The target is a pyridine nucleotide-disulfide family oxidoreductase from Neisseriaceae: MSFGQLSPKLFVAPQVGRAEIEAAAAQGIRTLICNRPEGEEPGQPSTEQLRQWADEAGIEHFIHQPVVAPQIQLNDAKTFAEAVAQSHSPVLAFCRTGTRSSILWALAEAAAGADPQQLLQTAAAAGIDLSTALPRLEAARP

The starting design is a 66-residue minibinder: QNEISERYRRWYAATLERYLAVKAARAQNPPPGSPASAELDDLIEQLEDMLEDFAAFFEEEARKNQ

A model of the two together, with the target as the first chain:
């Protein structure tokens, strides 16, 4: 089982369950970031359940930073990037499809001066289509 | 503030346009279980997730204008 990779330390995925969390820990991931609001759909694991599975698998940090895509501000992306930078181990971020987690990453990268077209290519290689966010990424550049 | 609202409307329009294009491509019927079929199904789910976020955002904006 492999996760989409956005950077040397950052992986993204759709909604994870117990098996995906165990696989992440086996690959050296020690931080999970959930970007999905509670209760978006029936059957969605609660953050309480996710924390329990993370604890059982040896994940050291579980961070809940829920977002709704059009409400994402640049500061949300900076907070996300800081959490990744502080980790001494690989990080797995997820939401329903991985798209919102990837937008947070891409906005922070664009704000740091990265080329938005390159960000789209990196996300596409990880299975995430960020093409509709291109104007947001261009606007985020210094 | 109109600039920000217009940016979100354009993002929504781009998202909807891409969603309809991907659904049309899917309807051209790549075999079930093929890599092309799975890739298109993943894209559809990504775009549906985004459209649901826009719906929630617009509903909240409408309430703020009460």
């Amino acid at each position: 089982m492999s996760f989409g990779q956005l950077s040397p330390k950052l992986f993204v995925a759709p909604q994870v369950g117990r098996a995906e969390i165990e696989a992440a820990a086996a690959q050296g991931i020690r931080t999970l970031i959930c970007n999905r609001p509670e209760g978006e759909e029936p059957g969605q694991p609660s953050t309480e359940q996710l924390r329990q599975w993370a604890d059982e698998a040896g994940i050291e940090h579980f961070i809940h930073q829920p977002v709704v895509a059009p409400q994402i501000q640049l500061n949300d992306a900076k907070t996300f990037a800081e959490a990744v930078a502080q980790s001494h181990s690989p990080v797995l971020a997820f939401c329903r499809t991985g798209t919102r987690s990837s937008i947070l990453w891409a906005l922070a990268e664009a704000a740091a001066g990265a080329d938005p077209q390159q960000l789209l290519q990196t996300a596409a290689a990880a299975g995430i289509d960020l093409s509709t966010a291109l104007p947001r990424l261009e606007a985020a550049r210094p | 503030q109109n600039e920000i609202s217009e940016r979100y409307r354009r993002w929504y329009a781009a998202t909807l346009e891409r969603y309809l294009a991907v659904k049309a491509a899917r309807a051209q019927n790549p075999p079930p279980g093929s890599p092309a079929s799975a890739e298109l199904d993943d894209l559809i789910e990504q775009l549906e997730d985004m459209l649901e976020d826009f719906a929630a955002f617009f509903e909240e904006e409408a309430r703020k204008n009460q």

The binder lays two helices across a site that mixes nonpolar surface, exposed backbone and charge. From helix 1, W11 lies against target A69, I103, T132, A133 and R136, while R18 forms a salt bridge with target D129. From helix 2, Q46 hydrogen-bonds to the backbone of the target's G127–D129 loop, and the acidic E45, D49, E52 and D53 face target R96 and R100. Binder Y8, F54 and F57 gather around target P70.

All structures and binding effects here are computed estimates that only experiment could confirm. Each design is made from, and compared with, the best one so far, called the baseline.

Design 1 carries Q46->N, which I'd call a heavy loss for predicted binding. Binder Q46 rests against target T97 and I128 and hydrogen-bonds to the backbone of G127 and D129. Asparagine keeps the amide but is one methylene shorter, and the variant cannot be placed reliably on the target. A reasonable inference is that the amide needs glutamine's reach.

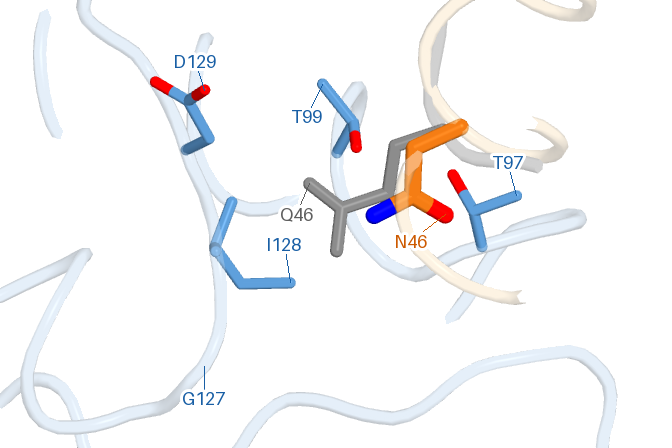
Q46->N beside target T97, T99 and G127–D129, with the old side chain gray, the new one orange and target residues blue. In every panel, a dashed line is a polar contact in that particular model; the text goes by what most predictions agree on, which may be fewer bonds.

Design 2 carries R7->N, which probably makes little difference to modelled binding. On helix 1, R7 leans against target R136, whereas asparagine finds no lasting partner. The contact seems dispensable here, perhaps because repulsion between two arginines offsets what their packing gains. The starting design remains the baseline.

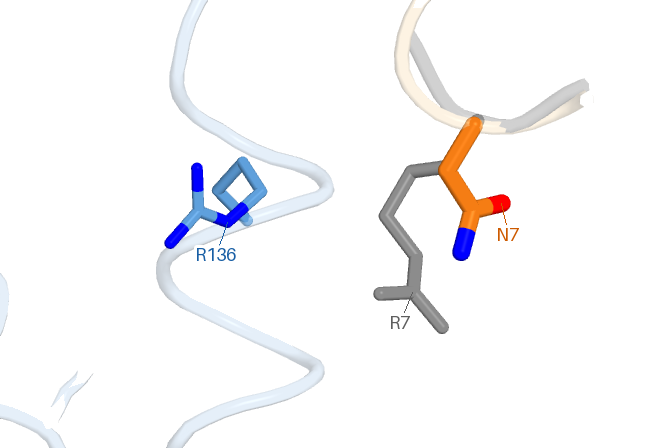
R7->N beside target R136.

Design 3, the T15->H and M50->V mutant, is expected to bind much less avidly than the baseline. On helix 1, histidine settles against target T132, which threonine only grazes. On helix 2, methionine spans target A69, T99 and I103, but valine reaches only T99. Histidine may crowd its neighbor, or the short, β-branched valine may suit the helix and the site poorly; the pair does not separate these possibilities.

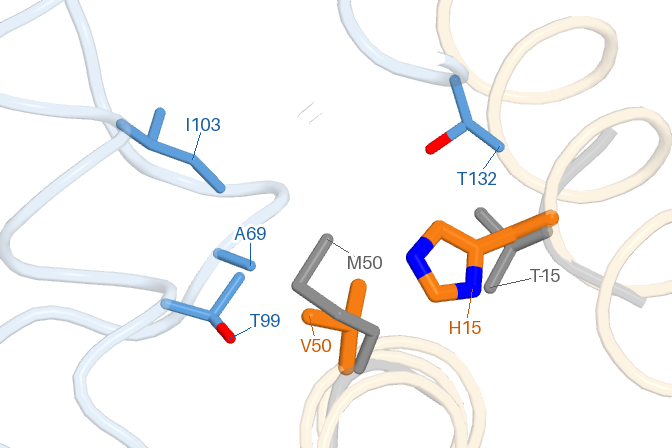
T15->H and M50->V with target A69, T99, I103 and T132.

Design 4 combines R18->A and D49->Q. Relative to the baseline, they make the predicted interaction far weaker, and no dependable binding mode emerges. Alanine cannot replace R18's salt bridge to target D129 or its hydrogen bond to S131. Glutamine removes the charge that pairs D49 with target R100, although it should also ease repulsion from target E40. Either lost ion pair could matter.

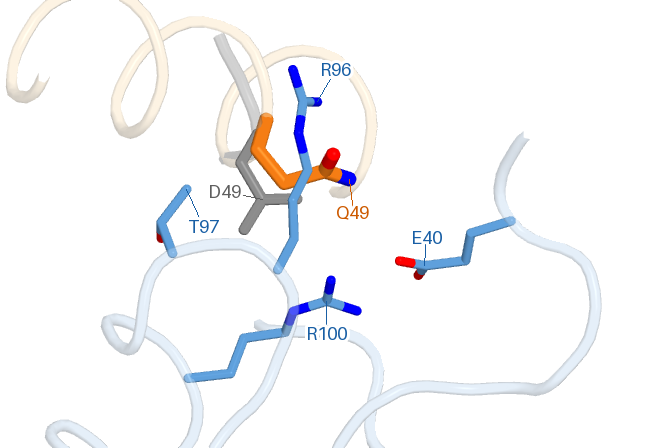
D49->Q laid onto the baseline pose, near target E40, R96, T97 and R100.

With Q46->M and F54->Y, design 5 appears in the model to bind far less tightly, and its position on the target is uncertain. Methionine has roughly glutamine's length but no amide to offer the backbone of target G127 and D129. Tyrosine adds a hydroxyl to the helix 2 ring that touches target P70. Design 1 casts suspicion on position 46, without clearing the tyrosine.

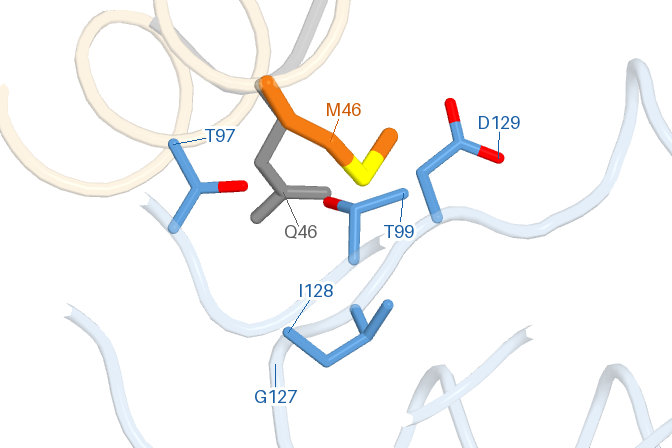
Q46->M laid onto the baseline pose, near target T97, T99 and G127–D129.

Design 6 carries Q46->T, and I'd call it a large setback for computed binding. No trustworthy complex is obtained. Threonine can form hydrogen bonds, but its hydroxyl sits close to the helix and probably cannot bridge to target G127 and D129. Polarity alone seems insufficient.

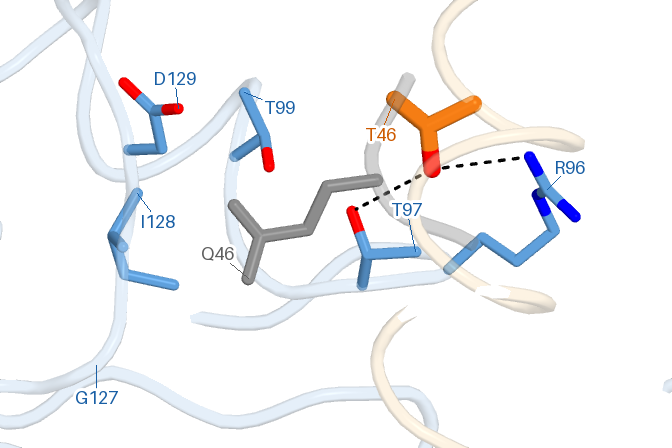
Q46->T with target R96, T97, T99 and G127–D129.

Design 7 pairs E45->Q with Q46->N, which probably impairs binding severely, according to the prediction. The first substitution removes the charge that pairs with target R96, and the second again shortens the amide side chain facing the target loop. The variant has no well-defined placement. Since Q46->N is so damaging alone, little can be learned about position 45.

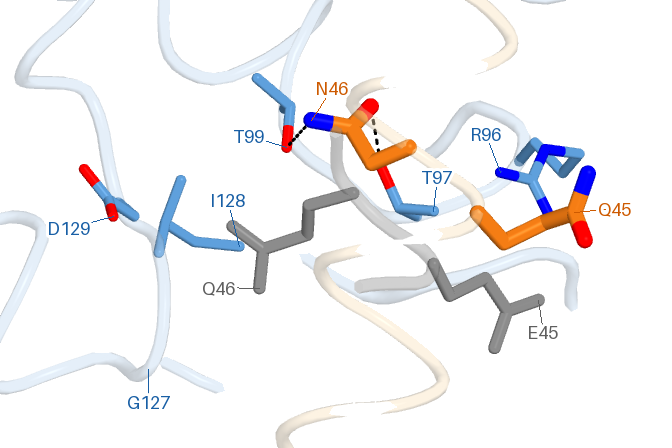
E45->Q and Q46->N with target R96, T97, T99 and G127–D129.

Design 8, the M50->L and F57->V mutant, is predicted to bind more avidly than the baseline. Both positions lie on helix 2. Leucine keeps methionine's contact with target T99 but gives up A69 and I103, while valine touches target P70 and Q71 just as phenylalanine does. These contacts do not explain the gain. Leucine favors helices more than the valine tried at position 50 and is less flexible than methionine, which may help, but neither substitution is tested alone. Both enter the new baseline.

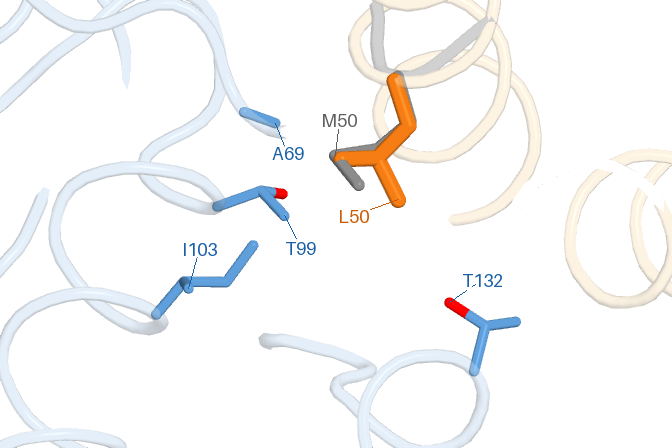
M50->L with target A69, T99, I103 and T132.

Design 9 introduces Y8->N on helix 1. Relative to the baseline, this makes the computed interaction stronger. Asparagine preserves both the packing against target P70 and the hydrogen bond to its backbone. Neighboring binder R7 gains its own hydrogen bond to that backbone and comes to rest against target R136, despite their like charges. The smaller residue may let this end of the helix sit more snugly. N8 joins L50 and V57 in the baseline.

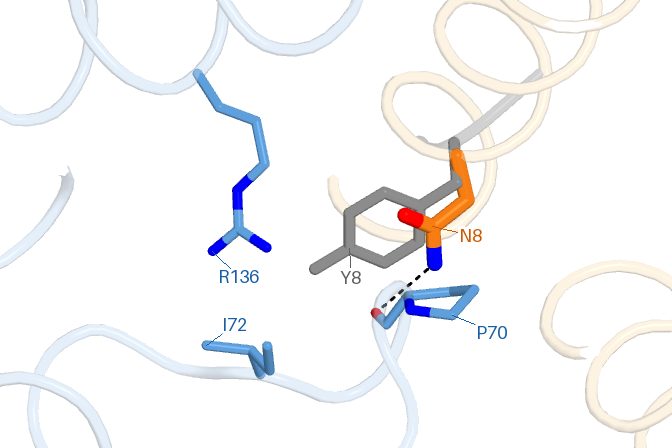
Y8->N with target P70, I72 and R136.

With A36->L and L43->I, design 10 is predicted to bind about as tightly as the baseline. Position 36, in the binder's loop, has no persistent target contact either way. On helix 2, isoleucine meets target D129 as leucine does. A salt bridge appears between binder D49 and target R96 without evident benefit, and neither substitution is kept.

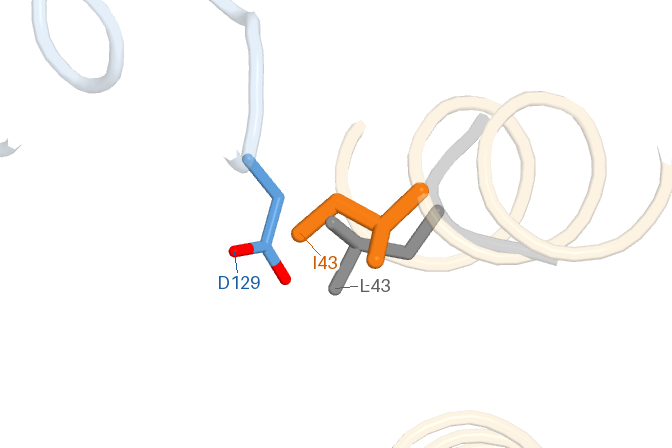
L43->I beside target D129.

Design 11 carries D53->Y, which I'd call a major loss for predicted binding. On helix 2, D53 fits against target V68, A69 and P70, hydrogen-bonds to the A69 backbone and forms a salt bridge with R100. A compact carboxylate can serve both polar partners, apparently outweighing the nearby negative charge of target E40. Tyrosine is neutral and much bulkier, and the variant finds no convincing fit.

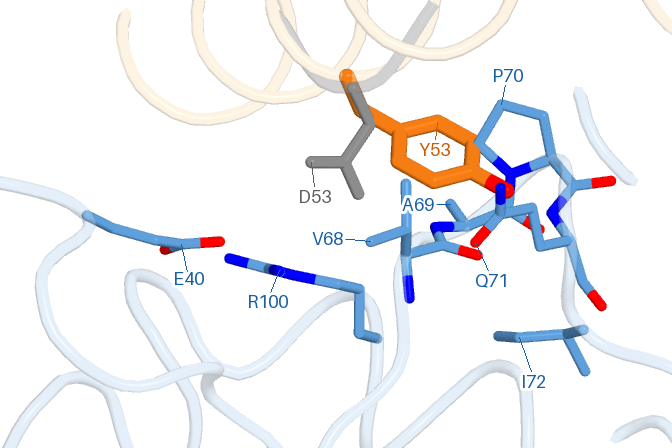
D53->Y laid onto the baseline pose, near target E40, V68–I72 and R100.

Design 12 combines P30->T and L43->I, which probably leaves computed binding about where it is. Neither residue at loop position 30 engages the target steadily. As in design 10, I43 keeps the contact with target D129, and binder D49 gains a salt bridge to target R96. Position 43 seems to accept either isomer, and the baseline stands.

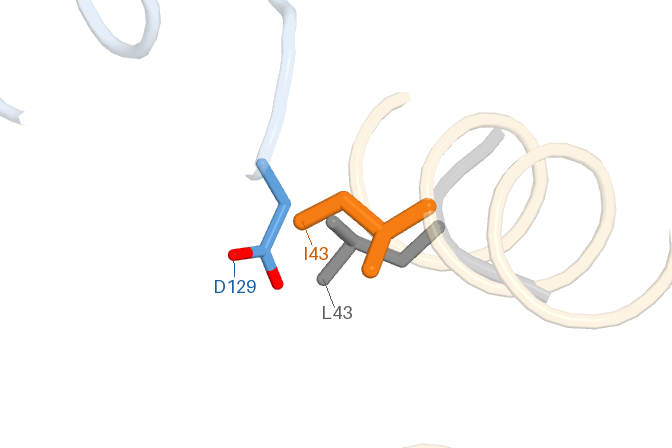
L43->I with target D129.

Design 13, the Y19->L and F54->L mutant, is expected to bind much as the baseline does. Position 19 on helix 1 has no regular target partner, and L54 still touches target P70, suggesting that an aromatic ring is optional there. Elsewhere, binder N8 loses its hold on target P70 and binder L43 parts from target D129, while binder D49 pairs with target R96. These shifts may offset one another. The substitutions are not carried forward.

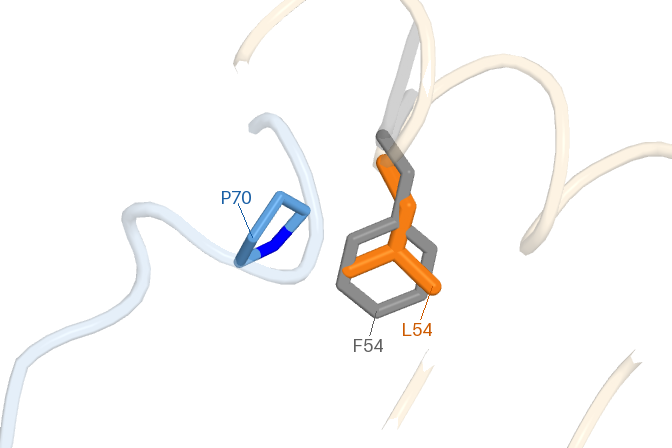
F54->L beside target P70.

Design 14 introduces E45->A. Relative to the baseline, the modelled interaction is neither noticeably stronger nor weaker. Alanine gives up the salt bridge to target R96 and only brushes T97. Binder E52 also pairs with that arginine in the baseline, which may make E45 redundant. The baseline keeps its glutamate.

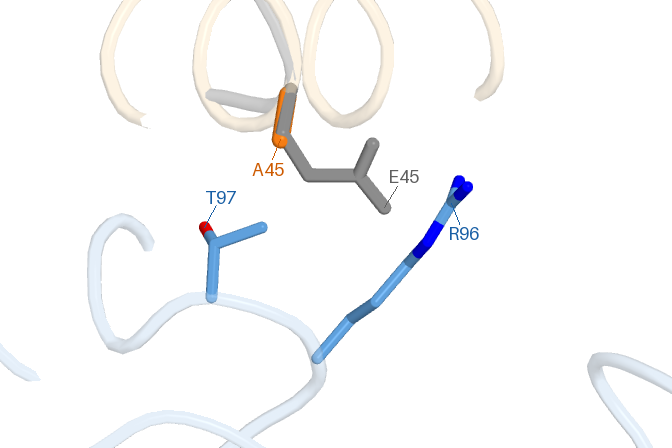
E45->A with target R96 and T97.

With R18->G and F54->L, design 15 is computed to bind far less tightly, and its bound arrangement is unresolved. Glycine removes the side chain that engages target D129, S131 and T132, and may also loosen helix 1. Because F54->L is tolerated beside target P70 in design 13, the missing arginine is the likelier cause, in keeping with design 4.

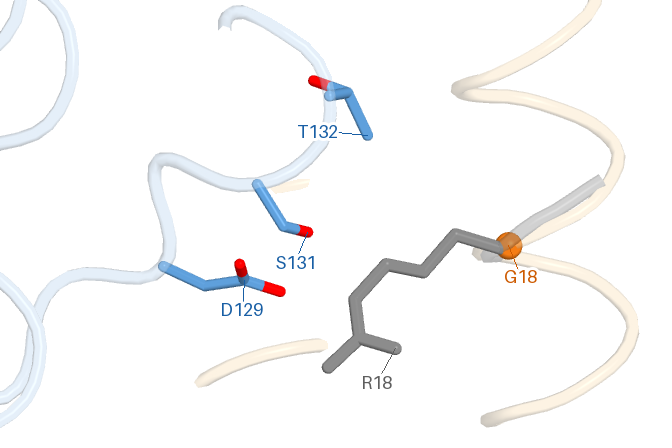
R18->G laid onto the baseline pose, near target D129, S131 and T132.

Design 16 combines N8->Q and D53->L, and I'd call the pair a severe loss for expected binding. No reliable structure of the complex results. Glutamine lengthens the side chain that meets target P70. Leucine resembles aspartate in shape, but its side chain can neither hydrogen-bond to the target A69 backbone nor pair with R100. Design 11 points toward position 53, though position 8 may contribute.

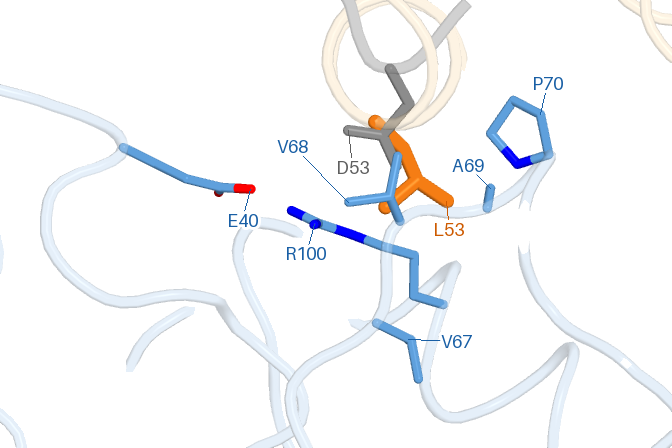
D53->L laid onto the baseline pose, near target E40, V67–P70 and R100.

Design 17 pairs N8->Y with E45->Y, which probably impairs modelled binding. Y8 touches target P70 without the backbone hydrogen bond, and binder R7 loses its bond there too. Y45 lies against target R96 and T97, exchanging the R96 salt bridge for a hydrogen bond, while binder Q46 loses its packing with target I128. Undoing the gain of design 9 plausibly accounts for some of the decline, but the share due to Y45 is unknown.

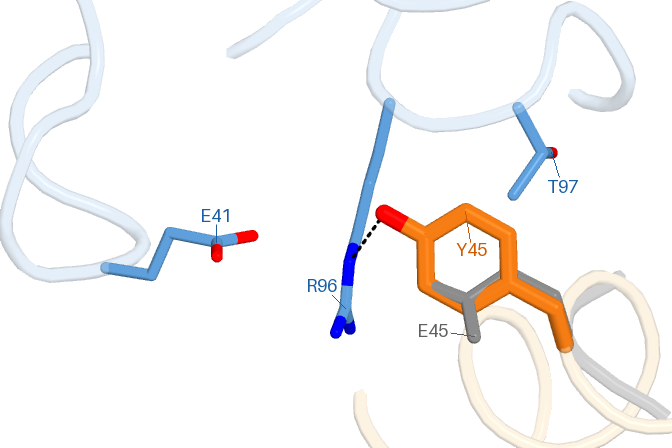
E45->Y with target E41, R96 and T97.

Design 18, the K64->R mutant, is predicted to bind about as the baseline does. This position near the end of helix 2 keeps its positive charge, and neither side chain makes sustained contact with the target. The substitution is not retained.

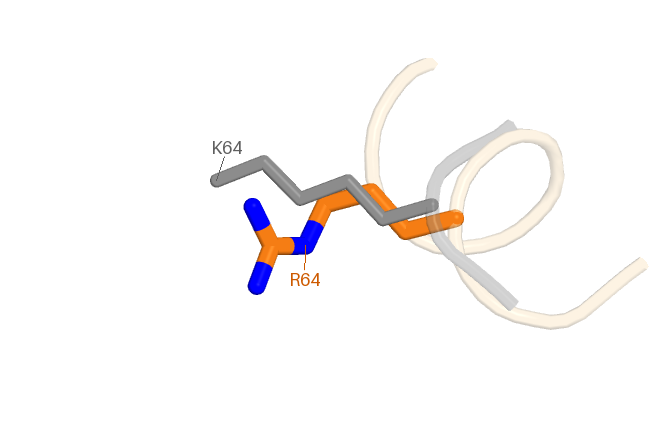
K64->R, with no target residue close enough to be drawn.

The best overall is design 9, which carries Y8->N, M50->L and F57->V: QNEISERNRRWYAATLERYLAVKAARAQNPPPGSPASAELDDLIEQLEDLLEDFAAVFEEEARKNQ

Its interface is modelled with confidence, and its predicted binding is far better than that of the starting design.

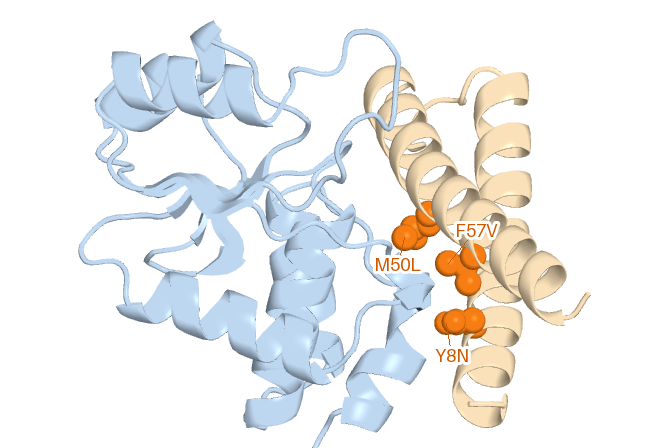
The final complex, with the target pale blue, the binder pale orange and the substituted side chains N8, L50 and V57 as orange spheres.

For this target, the predictions favor polar side chains of the proper reach and charge. The clearest cases are glutamine at binder position 46, for the backbone of target G127 and D129, and aspartate at 53, for the target A69 backbone and R100. Arginine at 18, facing target D129, also appears important, though it is only replaced alongside other substitutions. Binder W11 and E52 are never varied and D49 is never varied alone, so the case for keeping them rests mainly on their contacts.

Around target P70, large aromatic residues seem unnecessary: asparagine is favored over tyrosine at binder position 8, leucine appears acceptable at 54, and valine at 57 is favored in combination with leucine at 50, which faces target T99. Binder positions 43 and 45 allow some latitude, and the substitutions tried in the loop and near the C terminus bring no evident gain. The predictions argue against shortening Q46 or removing its amide, placing a bulky neutral residue at 53, truncating R18, or combining histidine at 15 with valine at 50.